# Swapping side chains on a minibinder for a MarR-type protein

The target is a bacterial HTH marR-type domain-containing protein.

Target sequence: MKLLKWLSVTDRFYKIYLDKQLAPYGINSSQHMFLIKICDSPGILQDSMINMFYVHPSNIVRTIAALEKQGMITRSPHEQDKRTCRLYPTDRALSVVEDIRTVCKKTEALLLQDLSESEKNLLTDLLMRAGKNITAELHIERKEEEFDD

Starting minibinder: GKEEIERMLRRVERAAKTSAKEFYKLLREFRKKVNKADLSKAEKREFMRKAVELAPEAGAYAERTGEPYPGDQ

Predicted complex (target, then binder):
């Protein structure tokens, strides 16, 4: 099973590498996508992020709580639906988010360094198609939103 | 430069008062322009802070007028 092996190897070790690169900014590889999204879409609902990132809701609750405790985000209760809240970045988050994006881009460039532009695009498309097959089989619903990065 | 970034910021400020959808579109464009600008890291941070702090105003406008706000379902 060469494919499943190399998916696992790639995922495990790029996260270890990213943890090391993000440590100076006080976050880890489980937090960076949420922080970036909150900086890009200040006021985003916590509930909308559950469907966006294909993660267990308890992981999102823990991650948001950790970011809040670290001073990276604040919560504002939704005025019409008290079961959810709006998330806003703090000045601390804004001071580091561009460096975090750069770390993420450098990590991606490292993974792809021997690939042509067409191979990079093809790899991304193939991974998305494979991912959609397994999420469809598991009946996992995804909210359609633009991911701007 | 800095003058262009200030003009874009005024567009973001206006959008925060008139359209949440337009606000988020312009905020994303503004971030890209600021990142590419020949400005110090501190100047880029300050521009982004000014734009981002308008988000609660855009949300309040959307709630008052019934306009969709990103993340509302």
């Amino acid at each position: 099973m060469k494919l499943l092996k190399w998916l696992s190897v790639t995922d495990r070790f790029y996260k270890i590498y990213l943890d090391k690169q993000l440590a100076p900014y006080g976050i880890n590889s489980s937090q960076h996508m949420f922080l970036i999204k909150i900086c890009d879409s200040p006021g985003i609902l916590q509930d909308s992020m559950i469907n966006m990132f294909y993660v267990h809701p308890s992981n999102i609750v823990r991650t948001i709580a950790a970011l809040e405790k670290q001073g990276m985000i604040t919560r504002s209760p939704h005025e019409q639906d008290k079961r959810t809240c709006r998330l806003y970045p703090t000045d601390r988050a804004l001071s580091v988010v561009e460096d975090i994006r750069t770390v993420c881009k450098k990590t991606e460039a490292l993974l792809l360094q021997d690939l042509s532009e067409s191979e990079k695009n093809l790899l991304t498309d193939l991974l998305m198609r494979a991912g959609k097959n397994i999420t469809a089989e598991l009946h996992i619903e995804r909210k359609e939103e633009e991911f701007d990065d | 430069g800095k003058e262009e970034i200030e003009r874009m910021l005024r567009r973001v400020e206006r959008a925060a008062k008139t359209s949440a959808k337009e606000f988020y579109k312009l905020l994303r464009e503004f971030r890209k322009k600021v990142n590419k600008a020949d400005l110090s890291k501190a100047e880029k941070r300050e521009f982004m802070r000014k734009a981002v702090e308008l988000a609660p105003e855009a949300g309040a406008y959307a709630e008052r007028t019934g306009e969709p706000y990103p993340g509302d379902q």

Every verdict on binding here comes from assessing the interface of a predicted structure, so neither structures nor outcomes are measured.

## 1. Position 69

In the starting binder, our first working design, loop residue Y69 lies against target G43 and R86 and hydrogen-bonds to the P42 backbone. What does Y to F at position 69 do?

Result: The swap is predicted to be neutral and is not kept. F69 retains the packing without the hydrogen bond, suggesting that the hydroxyl adds little.

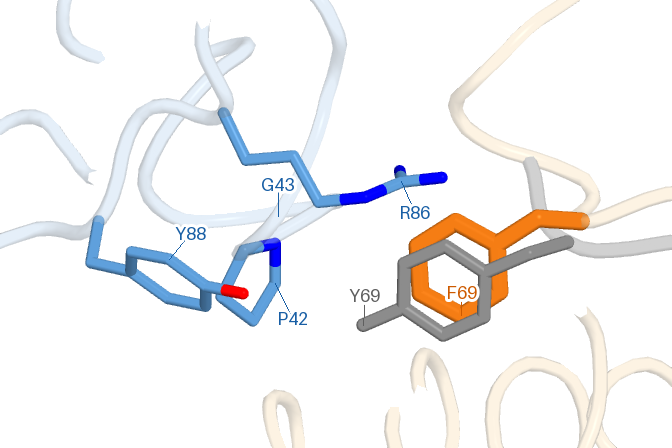
Y to F at position 69 beside target P42, G43 and R86, with the old side chain gray, the new one orange and target residues blue. Only one of the repeated predictions is pictured each time, with dashes for its possible hydrogen bonds; the text counts only contacts that most of the models share.

## 2. Positions 31 and 48

Binder R31 forms salt bridges with target D40 and D148 and touches R101, while binder M48 grazes target L94. How do R to L at position 31 and M to E at position 48 fare together?

Result: Predicted affinity is far lower, and both are dropped. The mutant cannot be placed reliably on the target. Lost salt bridges or a charge beside hydrophobic L94 could be responsible.

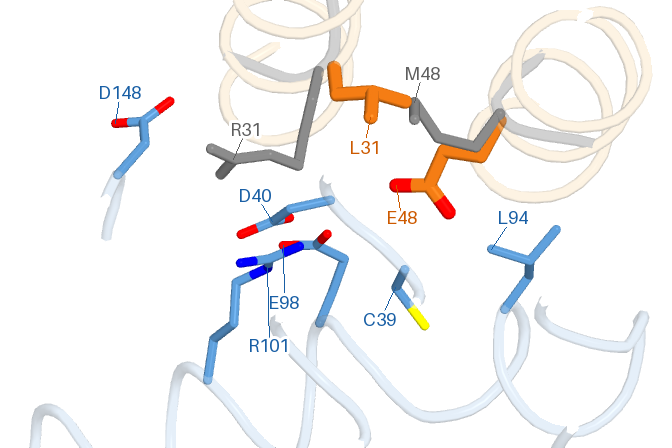
R to L at position 31 and M to E at position 48, overlaid on the earlier pose near target D40, L94 and D148.

## 3. Position 63

E63, in the binder's third helix, pairs with target R86 and sits near the like-charged E79. What happens with E to P at position 63?

Result: This mutant is predicted to bind more weakly and is set aside. Its pose is uncertain, but proline probably disturbs the helix.

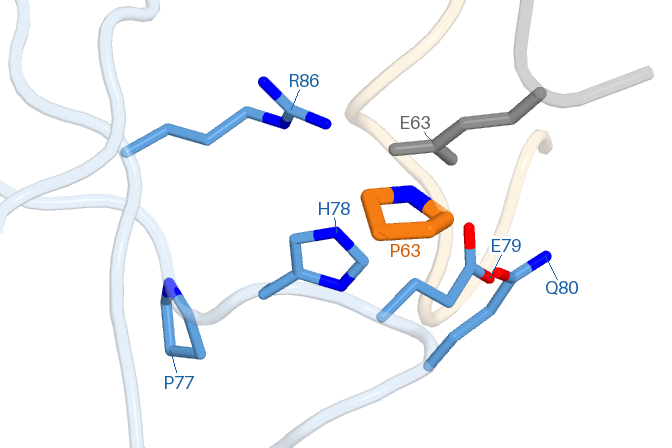
E to P at position 63, overlaid on the earlier pose near target E79 and R86.

## 4. Position 71

Binder loop residue G71 only brushes target L45, S48 and K143. Does G to A at position 71 matter?

Result: Predicted affinity is about the same, so glycine stays. Alanine finds no stable partner, which may explain the indifference.

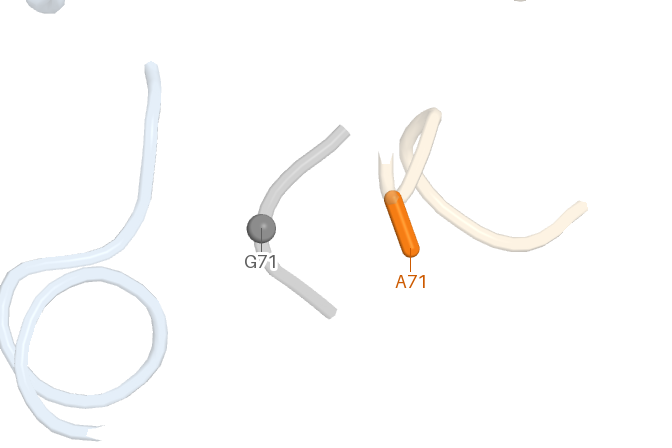
G to A at position 71, with the old binder overlaid on the new pose and no target residue near enough to draw.

## 5. Position 27

L27, in the binder's second helix, rests on target P42. What comes of L to Y at position 27?

Result: The swap is predicted to be beneficial and enters the working design. Y27 still covers target P42, reaches D40 and hydrogen-bonds to the C39 backbone. Tyrosine probably suits this spot because its ring can lie against proline while its hydroxyl reaches the main chain. Among other shifts, binder M48 settles against target L94.

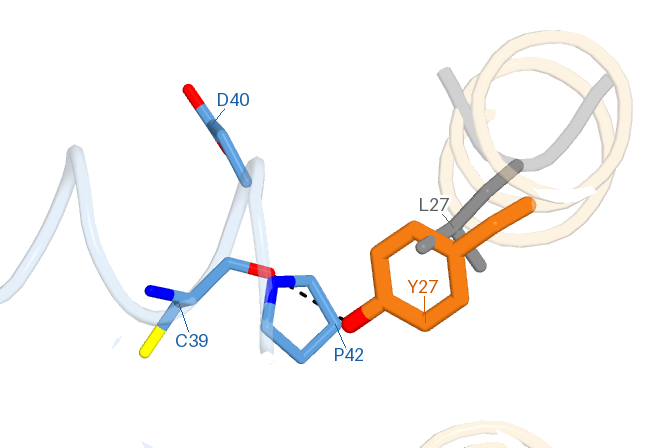
L to Y at position 27 with target C39, D40 and P42.

## 6. Position 71

Binder G71 now skims target I44, L45 and S48. What about G to H at position 71?

Result: Predicted binding hardly moves, and the swap is left out. Histidine touches target S41 and I44, and its backbone hydrogen-bonds to S48, but these contacts bring no evident advantage.

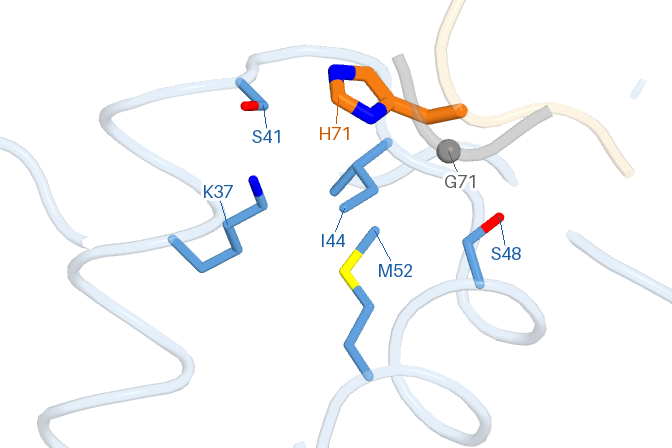
G to H at position 71 with target S41, I44 and S48.

## 7. Positions 52 and 59

In the binder's third helix, V52 sits against target P89 and L94, while G59 has no lasting contact. What follows from V to Y at position 52 plus G to Q at position 59?

Result: The pair is predicted to be strongly deleterious and is discarded. No reliable pose emerges. Tyrosine may be too bulky here, though the glutamine could also be at fault.

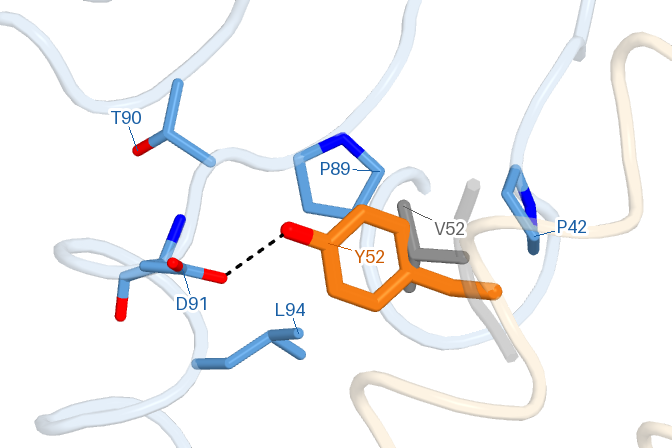
V to Y at position 52 with target P42, P89 and L94.

## 8. Positions 27 and 52

Binder Y27 engages target C39, D40 and P42, and binder V52 meets target P89 and L94. How does a mutant with Y to F at position 27 and V to I at position 52 compare?

Result: Its predicted affinity is lower, so the working design stands. I52 adds a contact with target P42, but F27 loses target D40 and the hydrogen bond to C39, and binder M48 leaves target L94. The missing hydroxyl is a plausible cause, although neither swap is tested alone.

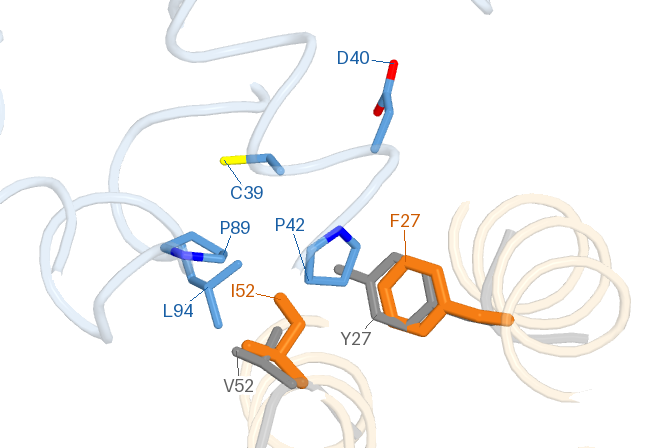
Y to F at position 27 and V to I at position 52 with target C39, P42 and L94.

## 9. Position 45

R45, in the binder's third helix, forms a salt bridge with target D91 and touches S95. What does R to L at position 45 do?

Result: The mutant is predicted to bind more tightly and becomes the working design. Leucine lies against target D91 and L94, probably extending the hydrophobic contact around L94. Binder R49 now also rests on D91, and binder R28 gains a hydrogen bond to the target's D40 backbone.

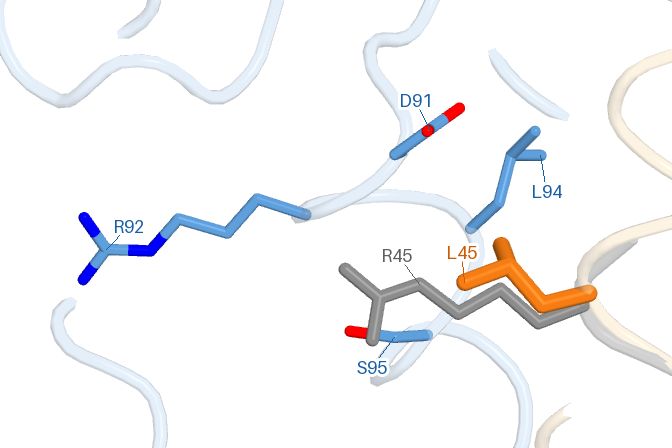
R to L at position 45 with target D91, L94 and S95.

## 10. Position 63

Binder E63 hydrogen-bonds to target H78 and pairs with R86, still close to E79. What is the effect of E to G at position 63?

Result: The prediction is neutral, and E63 remains. Glycine makes no steady contact, while binder K41 gains a salt bridge to target D99. The glutamate seems dispensable, which points to backbone distortion as proline's problem.

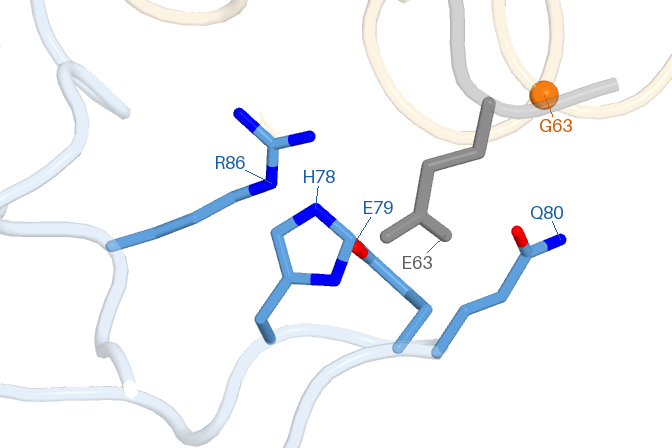
E to G at position 63 with target H78, E79 and R86.

## 11. Position 49

Binder R49, a helical turn beyond position 45, forms a salt bridge with target D91. How does R to Y at position 49 fare?

Result: Weaker binding is predicted, so arginine stays. Tyrosine touches target D91 and L94 but cannot pair charges, and binder L45 and M48 lose their respective contacts with those residues. The ring may crowd its neighbours while leaving D91 without its positive partner.

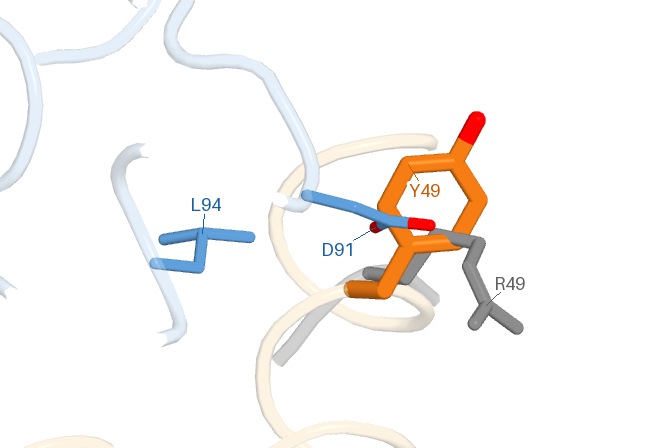
R to Y at position 49 with target D91 and L94.

## 12. Positions 52 and 71

Binder V52 contacts target P42, P89 and L94, while binder G71 grazes target I44 and M52. What do V to M at position 52 and G to V at position 71 change?

Result: Together they are predicted to be neutral, and neither is adopted. The new methionine adds target Y88, and the valine reaches target S41 and I44. Losses may offset this, as binder A55 leaves target Y88 and binder E63 leaves target H78 and R86.

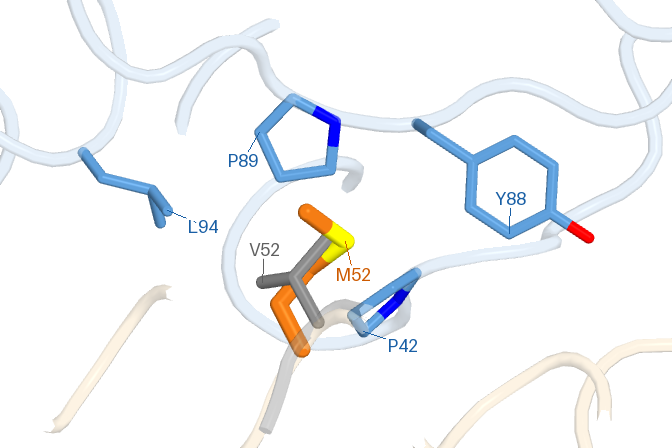
V to M at position 52 with target P42, Y88, P89 and L94.

## 13. Position 31

From the second helix, binder R31 bridges to target D40 and E98 while pressing against the positive R101. What happens with R to A at position 31?

Result: Predicted affinity is essentially unchanged, and R31 is retained. Alanine has no stable contact, so relief from repulsion by R101 may balance the lost salt bridges.

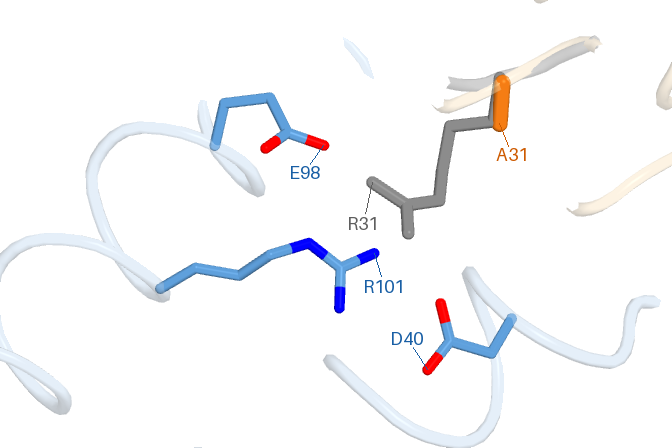
R to A at position 31 with target D40, E98 and R101.

## 14. Positions 24 and 35

On the same helix, binder Y24 covers target S41 and P42 and hydrogen-bonds to the P42 backbone, while binder N35 touches target E98. What about Y to M at position 24 with N to A at position 35?

Result: Predicted affinity is higher, and both swaps join the working design. Each keeps its packing partners, though the hydrogen bond goes. In the binder's tail, the G71 backbone bonds to target S48 and D72 meets target L45. Methionine and alanine both favor helices, which may help, but the credit cannot be divided.

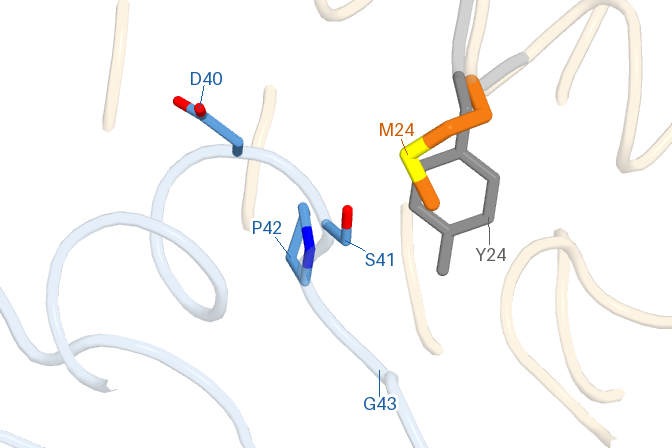
Y to M at position 24 with target S41 and P42.

## 15. Positions 56 and 73

Binder P56 leans on target Y88, and the binder's terminal Q73 touches target K143. How do P to D at position 56 and Q to L at position 73 perform?

Result: The combination is predicted to be deleterious and is rejected. D56 scarcely reaches Y88, and L73 has no steady partner. Aspartate is probably a poorer match for an aromatic ring, though either loss could matter.

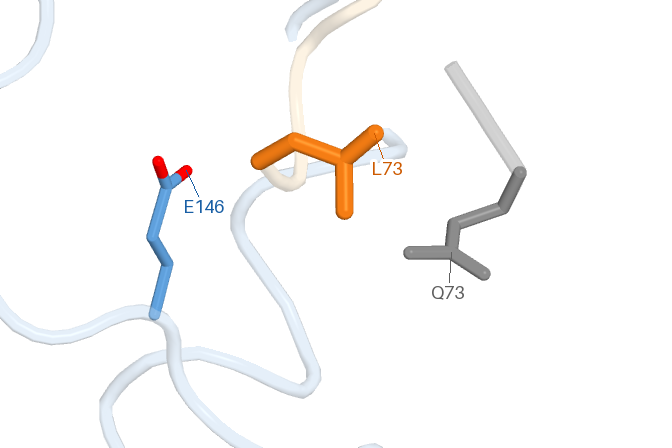
Q to L at position 73 near target E146, with the old binder overlaid on the new pose.

## 16. Positions 32 and 69

Binder K32 touches target D148, and binder Y69 still engages target P42, G43 and R86. What comes of K to R at position 32 with Y to D at position 69?

Result: This mutant is predicted to bind more weakly, and neither swap is kept. R32 forms a salt bridge with target D148, and D69 forms one with target R86. These apparently fail to repay the loss of the ring's contacts and others, including binder G71's bond to target S48, though the swaps are not separated.

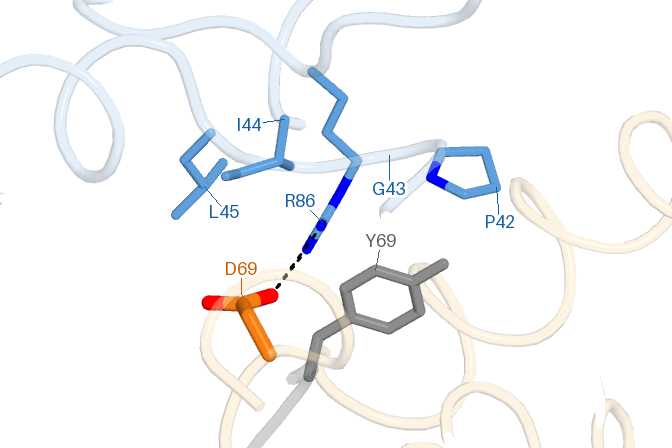
Y to D at position 69 with target P42, G43, L45 and R86.

## 17. Position 31

Binder R31 now pairs with target D40, E98 and D149, beside R101. Does R to K at position 31 make a difference?

Result: Predicted affinity is lower, so arginine stays. Lysine keeps only the D40 bridge and remains near R101. Unlike alanine, it probably suffers the repulsion, with less compensation than arginine gets.

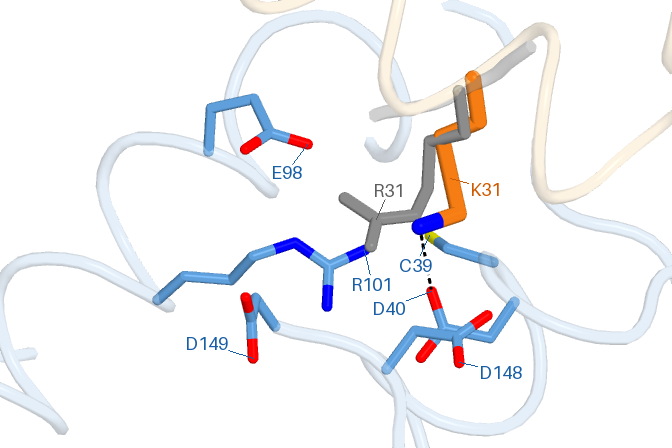
R to K at position 31 with target D40, E98, R101 and D149.

## What this target wants from a binder

Mutant 14 is the best design, predicted to bind far more tightly than the start and modelled with a confident interface. It carries M24, Y27, A35 and L45.

Final sequence: GKEEIERMLRRVERAAKTSAKEFMKLYREFRKKVAKADLSKAEKLEFMRKAVELAPEAGAYAERTGEPYPGDQ

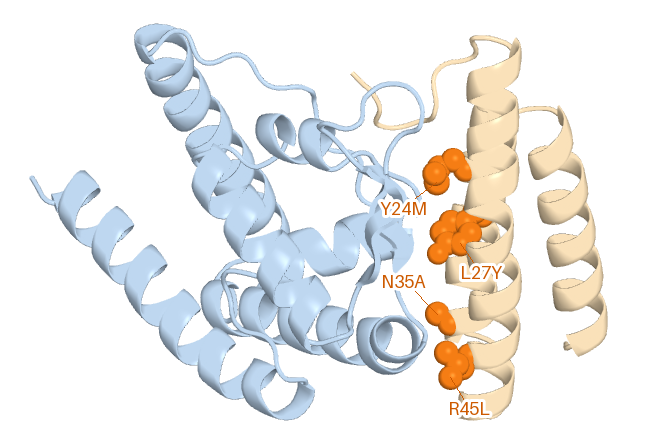
The final complex, with the target pale blue, the binder pale orange and side chains that differ from the start as orange spheres.

The predictions favor covering the target's C39 to G43 stretch with large, uncharged side chains. Binder position 27 prefers tyrosine, which combines packing with a backbone hydrogen bond. Position 69 accepts tyrosine or phenylalanine, and methionine at 24 does well alongside alanine at 35.

Against target Y88, P89 and L94, they favor a nonpolar helix face made of binder L45, M48, V52, A55 and P56, with binder R49 pairing with target D91. Position 31 takes arginine or alanine better than lysine. Position 71 tolerates several residues without gain, and the side chain at 63 appears optional.

The predictions argue against proline at 63 and tyrosine at 49. On the less certain evidence of paired swaps, they also discourage tyrosine at 52 and acidic residues at 48, 56 or 69.